# Tuning a minibinder against a bacterial cupin domain

The target is a bacterial ChrR-like cupin domain-containing protein, and the starting design is a helical minibinder of 92 residues.

Target sequence: MDELDHGSLLCVRCDDLPWKPSTFAAGLSVKDVAVTGGLEMQILRFEPGARLPLHKHECPEFIYVLEGELIVAGQRLSAGWASVASVGSVHSDIHSETGCVLVLVDRPL

Starting design: VEELKREMSELTEKILRRAREIYGEPIENNVTFVALERNLKSAIQMFATIGSLEAFYNYEREKLEELNLPDEAFRLLDEFYEKLKEANRLSQ

Structure prediction before any mutation:
């Protein structure tokens, strides 16, 4: 690790980051953008039919849809939509019928 | 299965501790380290549904290389992988 800069500005061109397939959810790919202050920013890509596994939120979860359409708790979130999940909430039906790309910010773990 | 999960958790903590000992607090802001921690812990919870055990191992091994960790970390990951394969087999 050349640089472990913890107190300065990080600028990332996300188009330069590789998509890495998830081994935990079929049809899900991830870009690991940045971590700071205990918060992680990722970009997720859902292929048509991909689902995010059920989990209980241990911290707030911020989502912004960049492309396509995400379904969260029965709500359709197209490009430009955002959602925030409160600590302690459980969401069991997060998926995309037709595919989407979104930004996720949360605390890892 | 519960014993395997406990053992994998212990191996995970040993790997993460080694990385923290080498690099100190700055490693907490490294995306490779955070992804390693998340993926090892996720595998413990989702061993039954991992799409490819070998792909998982190869990706996590690559992270150990990127972090330039010592041979001990690689041995710990190999142990983790053997236990993960067994847990997955038992869930089939």

All structures and outcomes here come from computational prediction, and none has been measured in an experiment.

The binder meets the target mainly through helix 3. At one end, its Val31 rests on target Ala34, and its Val34 on target Val35 and Pro108. Binder Arg38 forms salt bridges with target Asp32 and Glu40, while binder Lys41 lies against target Leu109.

Farther along, the binder's Asn39, Ser42, Ala43, Met46, Ile50 and Phe56 gather around Phe24, which sits in a target loop. Binder Gly51 makes a backbone-to-backbone hydrogen bond with target Thr23, and binder Tyr59 leans on target Pro21 and Thr23. Each round mutates the current lead, meaning the best design so far, and is compared with it.

## Round 1: Y23M and F56I

With Y23M and F56I, the design ranks worse. Binder Tyr23, in helix 1, has no steady target contact, while Phe56, in helix 4, rests against target Thr23 and Phe24. The variant cannot be placed reliably on the target. Isoleucine may cover that loop less well than an aromatic ring, but either mutation could be responsible.

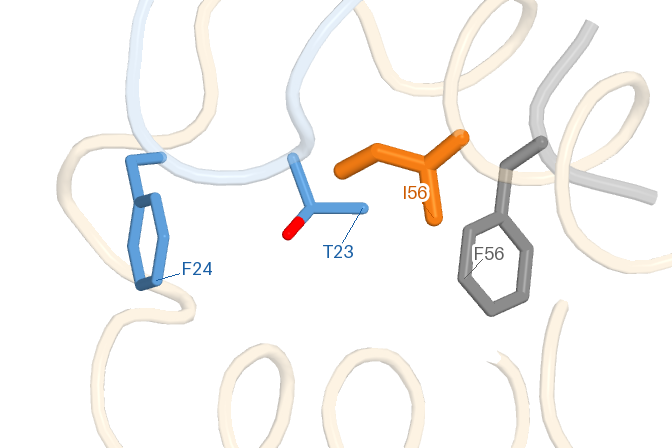
F56I beside target Thr23 and Phe24, with the old side chain in gray, the new one in orange and the target's residues in blue. These views use one predicted model apiece and draw its polar contacts as dashes; the text follows the consensus of the predictions, so the two can differ.

## Round 2: L67E

L67E is predicted to bind far worse. Binder Leu67 belongs to helix 4 and makes no lasting contact with the target, yet the glutamate variant has no dependable binding position. Interface contacts do not explain this. Perhaps the leucine helps hold the binder's helices together, a job poorly suited to a charged side chain.

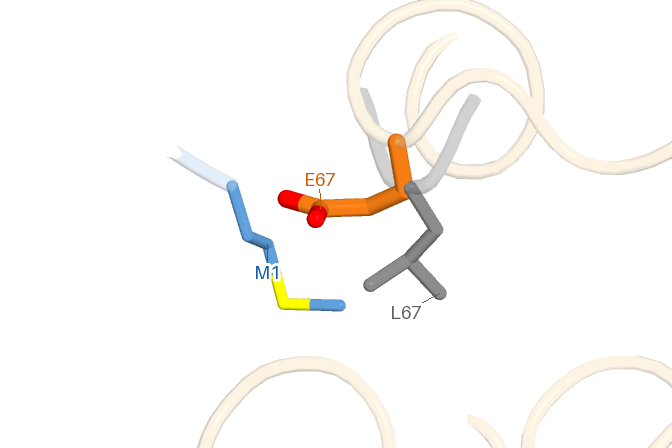
L67E, with the variant laid onto the earlier design's pose and target Met1 drawn.

## Round 3: Y23Q and F56D

Pairing Y23Q with F56D is predicted to destabilize the complex greatly, and how the variant sits is uncertain. Binder Tyr23 has no steady contact to lose, but the Phe56 ring against target Thr23 and Phe24 gives way to a small, charged group. The larger drop than in round 1 would fit a preference for hydrophobic bulk at position 56, although position 23 changes both times.

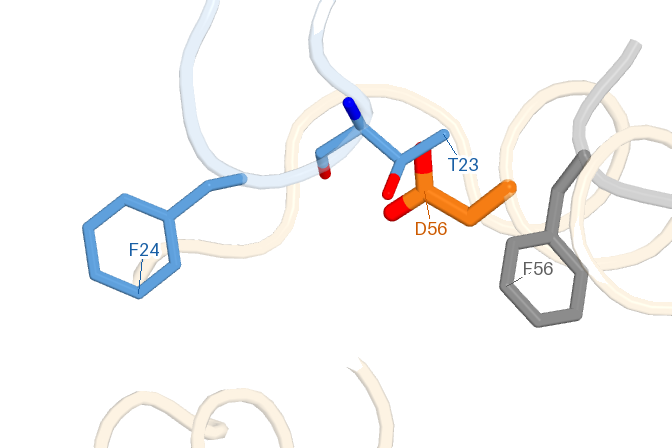
F56D with target Thr23 and Phe24.

## Round 4: A35Y and G51Y

The A35Y and G51Y variant ranks far worse. Binder Ala35, in helix 3, only grazes target Asp32, and the loop residue Gly51 bonds to the backbone of target Thr23. With tyrosines at both sites, no convincing arrangement emerges. Crowding is a plausible cause, since two very small residues become large ones, but their effects cannot be separated.

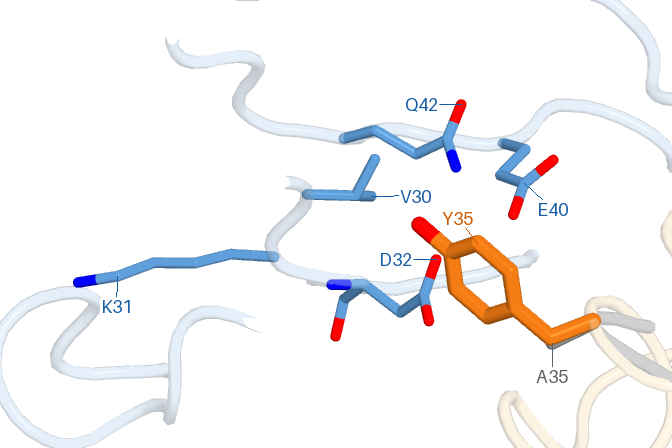
A35Y, overlaid on the earlier design's pose, with target Val30, Lys31, Asp32, Glu40 and Gln42.

## Round 5: N29D and G51P

N29D with G51P ranks about the same, so the starting design remains the current lead. In binder helix 2, Asp29 brushes target Val35, Thr36 and Gly37 as asparagine does, and also skims Leu4. At binder position 51, proline gives up the backbone hydrogen bond to target Thr23 and meets Phe24 instead. The new nonpolar contact may offset the lost bond.

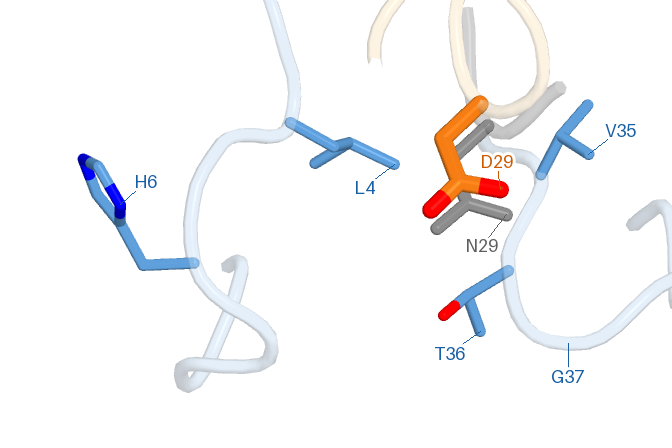
N29D near target Leu4, His6, Val35, Thr36 and Gly37.

## Round 6: E37A and N39E

Together, E37A and N39E leave predicted binding essentially unchanged and are not kept. In helix 3, Ala37 settles against target Leu109, which the glutamate only brushes. Binder Glu39 retains the contact with target Phe24 and adds a hydrogen bond to Thr23.

Elsewhere, binder Val31 gains contact with target Asp32, and binder Arg38 fits against target Glu40 and Pro108. However, binder Phe56 loses target Phe24, and binder Tyr59 loses target Pro21. Gains along helix 3 may be cancelled by these losses along helix 4.

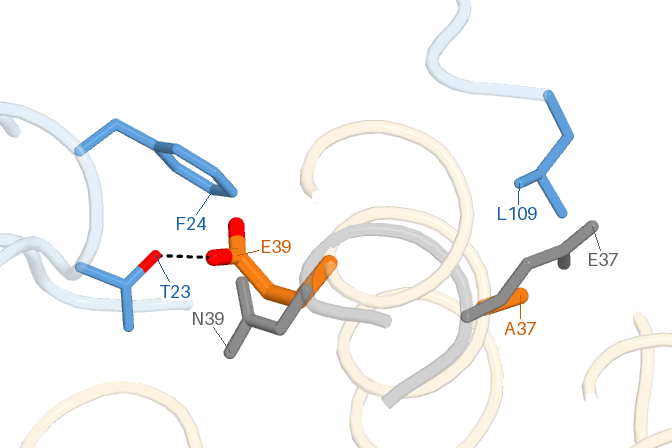
N39E and E37A with target Thr23, Phe24 and Leu109.

## Round 7: N30D

N30D is predicted to bind about as well as the current lead and is not adopted. Neither asparagine nor aspartate at this binder loop position holds a steady target contact, which may be why the added charge matters little. Neighboring Val31 picks up contact with target Asp32, without evident benefit.

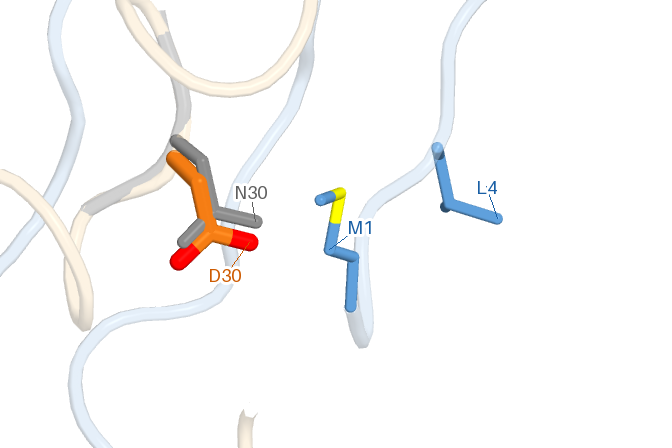
N30D with target Met1 and Leu4.

## Round 8: I50M and G51P

The design carrying I50M and G51P is expected to be a stronger binder, and it becomes the current lead. In the binder loop, Met50 lies against target Phe24, as isoleucine does. Binder Pro51 trades the backbone hydrogen bond with target Thr23 for contact along Phe24, Ala25 and Ala26.

A proline ring suits such a nonpolar stretch, and flexible methionine may help it settle there. In round 5, with Ile50 beside it, proline reaches only target Phe24 and the design does not improve, so the benefit may depend on the pair.

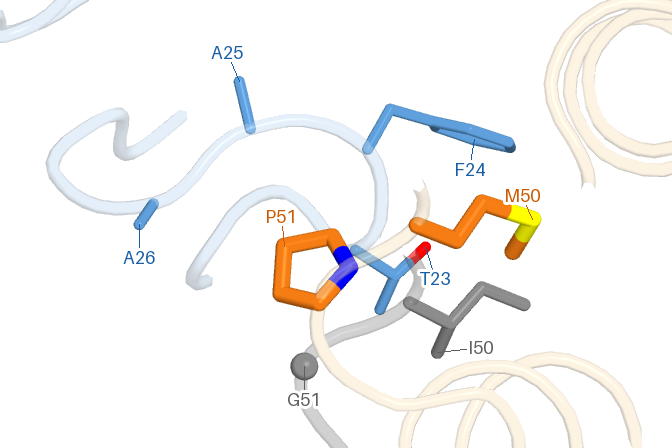
G51P and I50M with target Thr23, Phe24, Ala25 and Ala26.

## Round 9: N29V and K41V

N29V plus K41V is predicted to bind worse. The faint contacts of binder position 29 move from target Val35, Thr36 and Gly37 to Glu3, Asp5 and Val35. Binder Val41 still meets target Leu109, but the binder shifts as a whole, and its Ala43 loses target Phe24. Valine is a poor helix former, which might contribute at either site.

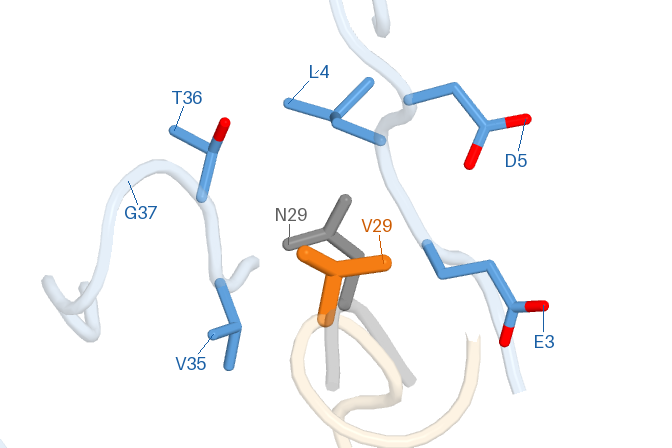
N29V with target Glu3, Leu4, Asp5, Val35, Thr36 and Gly37.

## Round 10: N39W

On its own, N39W is predicted to destabilize the complex severely. Binder Asn39 sits against target Phe24, and with tryptophan there the binder has no trustworthy placement. Because glutamate is tolerated here in round 6, the likely problem is size: a broad, rigid ring may not fit between helix 3 and the target loop.

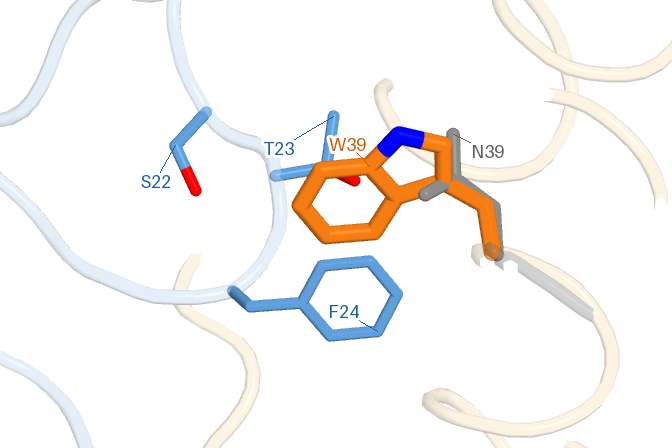
N39W, superimposed on the earlier design's pose, with target Ser22, Thr23 and Phe24.

## Round 11: V34W and S42M

V34W and S42M are predicted to stabilize the complex, and both enter the current lead. Where binder Val34 touches target Val35 and Pro108, tryptophan also reaches Gly38, Glu40 and Leu109, and forms a hydrogen bond to Glu40. Binder Met42 keeps serine's contact with target Phe24, and binder Arg38 now rests against its salt-bridge partner Glu40.

Tryptophan offers a wide nonpolar face and an NH donor, a good match for a hydrophobic patch bordered by an acid. Methionine may likewise suit an aromatic neighbor better than serine does. Neither is tested alone, so the credit stays with the pair.

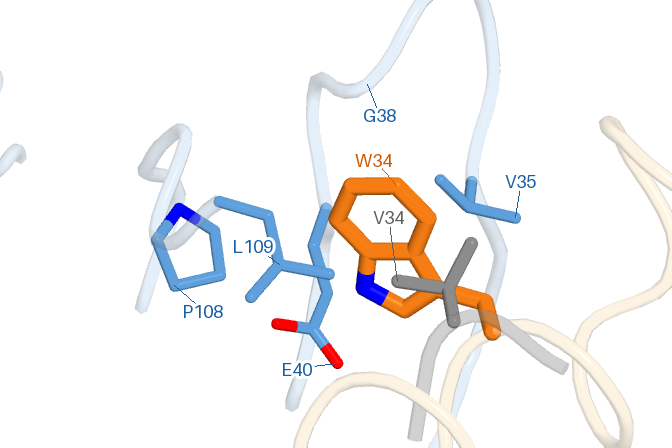
V34W with target Val35, Gly38, Glu40, Pro108 and Leu109.

## Round 12: N29M and E37Y

Adding N29M and E37Y gives what is expected to be a weaker binder. In the current lead, Asn29 now hydrogen-bonds to the backbone of target Gly37, whereas methionine merely skims target Asp5, Val35 and Thr36. Binder Tyr37 preserves glutamate's contact with target Leu109, but binder Lys41 loses its own. Binder Trp34 also loses both its hydrogen bond and its packing with target Glu40, so the cost may partly come from disturbed neighbors.

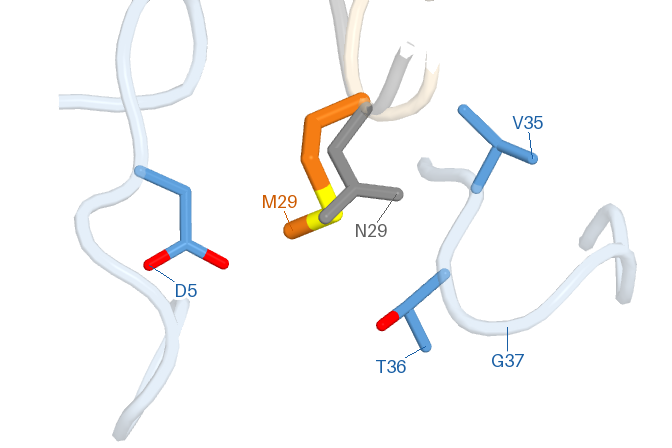
N29M with target Asp5, Val35, Thr36 and Gly37.

## Round 13: E28K and E37D

The combination of E28K and E37D ranks worse. Binder position 28, in helix 2, only grazes target Val35 with either charge. The shorter Asp37 no longer holds target Leu109, and neither do binder Trp34 and Lys41. The tryptophan's hydrogen bond to target Glu40 goes too. This patch appears to loosen, though the charge reversal may share the blame.

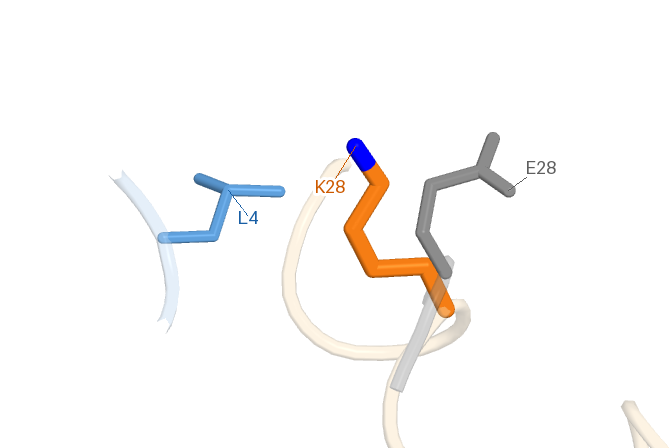
E28K with target Leu4.

## Round 14: T49Y and M50F

With T49Y and M50F, the design is expected to be a much weaker binder. In the current lead's loop, Thr49 lightly touches target Phe24 and Met50 sits against it. The variant's position is too uncertain to assign contacts. Two adjacent aromatic rings may overfill this space, although either alone could be the problem.

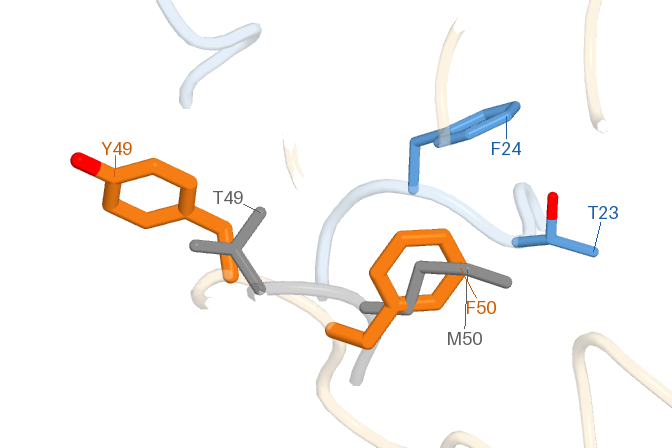
M50F and T49Y with target Thr23 and Phe24.

## Round 15: M50V

The single mutation M50V ranks far worse. Valine still touches target Phe24, but binder Pro51 loses target Ala26, and the more distant binder Trp34 loses its hydrogen bond to target Glu40. Methionine's length and flexibility may help seat the whole binder. Even so, these modest contact changes only partly explain so large a drop.

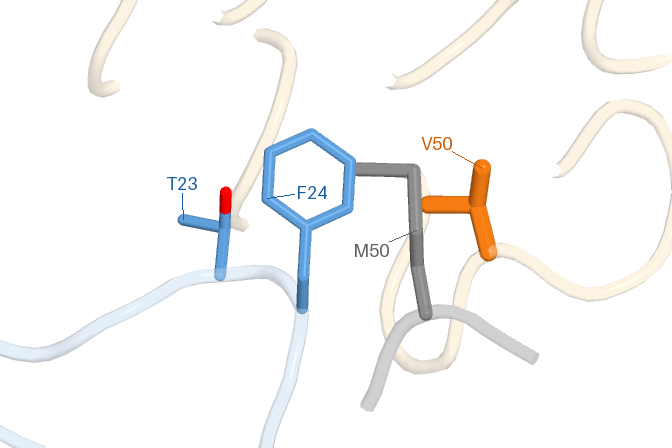
M50V with target Thr23 and Phe24.

## Round 16: E28M and W34R

E28M and W34R together are predicted to destabilize the complex. Binder position 28 keeps its marginal contact with target Val35. Binder Arg34 retains only that same valine, giving up tryptophan's contacts with target Gly38, Glu40, Pro108 and Leu109. Arginine could in principle pair with Glu40, but no such bond appears, suggesting that positive charge is a poor substitute for the ring.

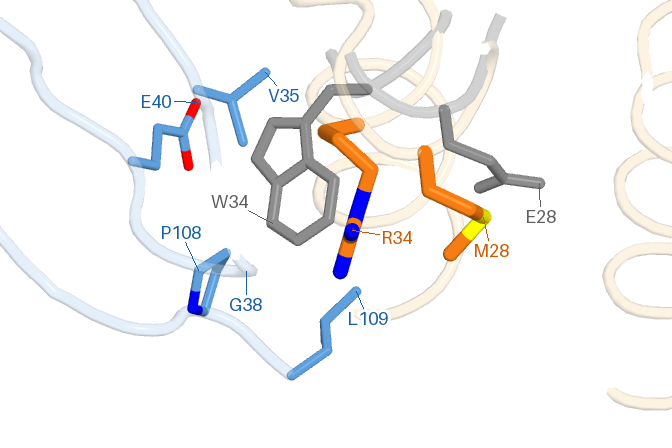
W34R and E28M with target Val35, Gly38, Glu40, Pro108 and Leu109.

## Round 17: R38L

R38L is predicted to bind much worse. In the current lead, Arg38 forms salt bridges with Asp32 and Glu40 on the target's strands and lies against Glu40, Pro108 and Leu109. The leucine variant finds no reliable position. Leucine is shorter and uncharged, so it probably leaves those acids without a partner inside the interface.

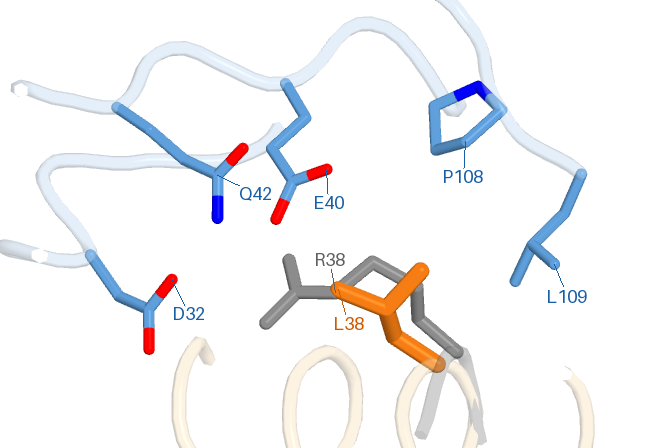
R38L, laid onto the earlier design's pose, with target Asp32, Glu40, Gln42, Pro108 and Leu109.

## Round 18: Y59Q

Y59Q is predicted to bind better and is carried into the current lead. By this stage binder Tyr59, in helix 4, rests only on target Pro21. Glutamine hydrogen-bonds to that proline's backbone and also lies against target Thr23. Its flexible amide can donate to a backbone carbonyl, which probably suits this edge of the loop better than a ring contact.

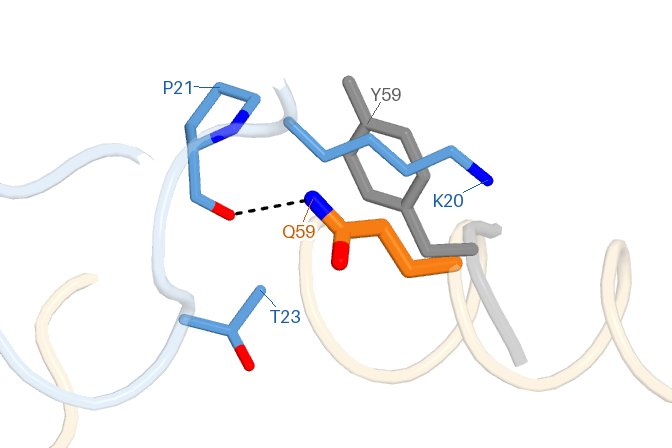
Y59Q with target Lys20, Pro21 and Thr23.

## Round 19: E28L and N29M

E28L with N29M ranks worse. Binder Leu28, like glutamate, only brushes target Val35. Binder Met29 meets target Asp5, but asparagine's hydrogen bond to the backbone of target Gly37 is gone. The same loss in round 12 suggests that this bond is useful, though N29M is never tested alone.

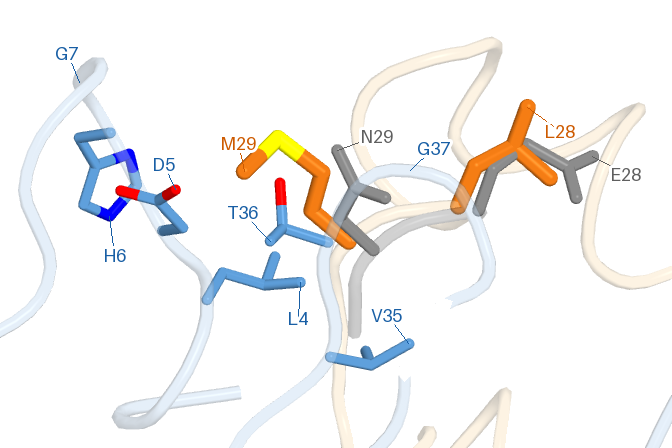
N29M and E28L with target Leu4, Asp5, His6, Gly7, Val35, Thr36 and Gly37.

## The best design

The lead from round 18 is the best overall and ranks far better than the start. It carries V34W, S42M, I50M, G51P and Y59Q.

Final sequence: VEELKREMSELTEKILRRAREIYGEPIENNVTFWALERNLKMAIQMFATMPSLEAFYNQEREKLEELNLPDEAFRLLDEFYEKLKEANRLSQ

Its interface is predicted with confidence. At the margins, it also includes a salt bridge from binder Glu66 to target Lys20, and contacts from binder Tyr23 and Asn30 to target Met1.

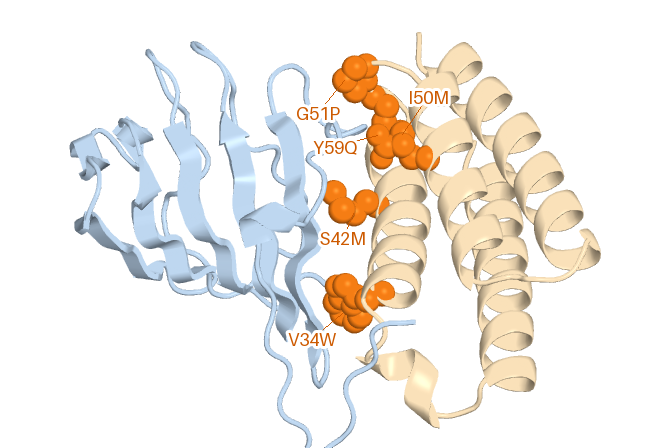
The whole final complex, with the target in pale blue, the binder in pale orange and side chains that differ from the start as orange spheres.

## What this target wants from a binder

The predictions favor a close, largely nonpolar enclosure around target Phe24, built from binder Met42, Ala43, Met46, Met50, Pro51 and Phe56, with a modest polar residue at 39. Position 50 does best with long, flexible methionine next to the proline. At the rim, glutamine at 59 supplies a hydrogen bond to the target backbone.

At the other main patch, they favor binder Arg38 for pairing with target Asp32 and Glu40, and binder Trp34 for covering target Val35, Pro108 and Leu109 while bonding to Glu40. Binder Glu37 and Lys41 flank target Leu109, and a small polar residue, Asn29, reaches the backbone of target Gly37. The evidence for positions 29, 34, 37 and 41 comes from paired mutations and is less direct.

The predictions argue against leucine at binder position 38, tryptophan at 39, valine at 50 and glutamate at 67, even though Leu67 has no steady target contact. More tentatively, they disfavor adding aromatic bulk at 35 or across 49 to 51, removing the ring at 34 or 56, and making 29 hydrophobic.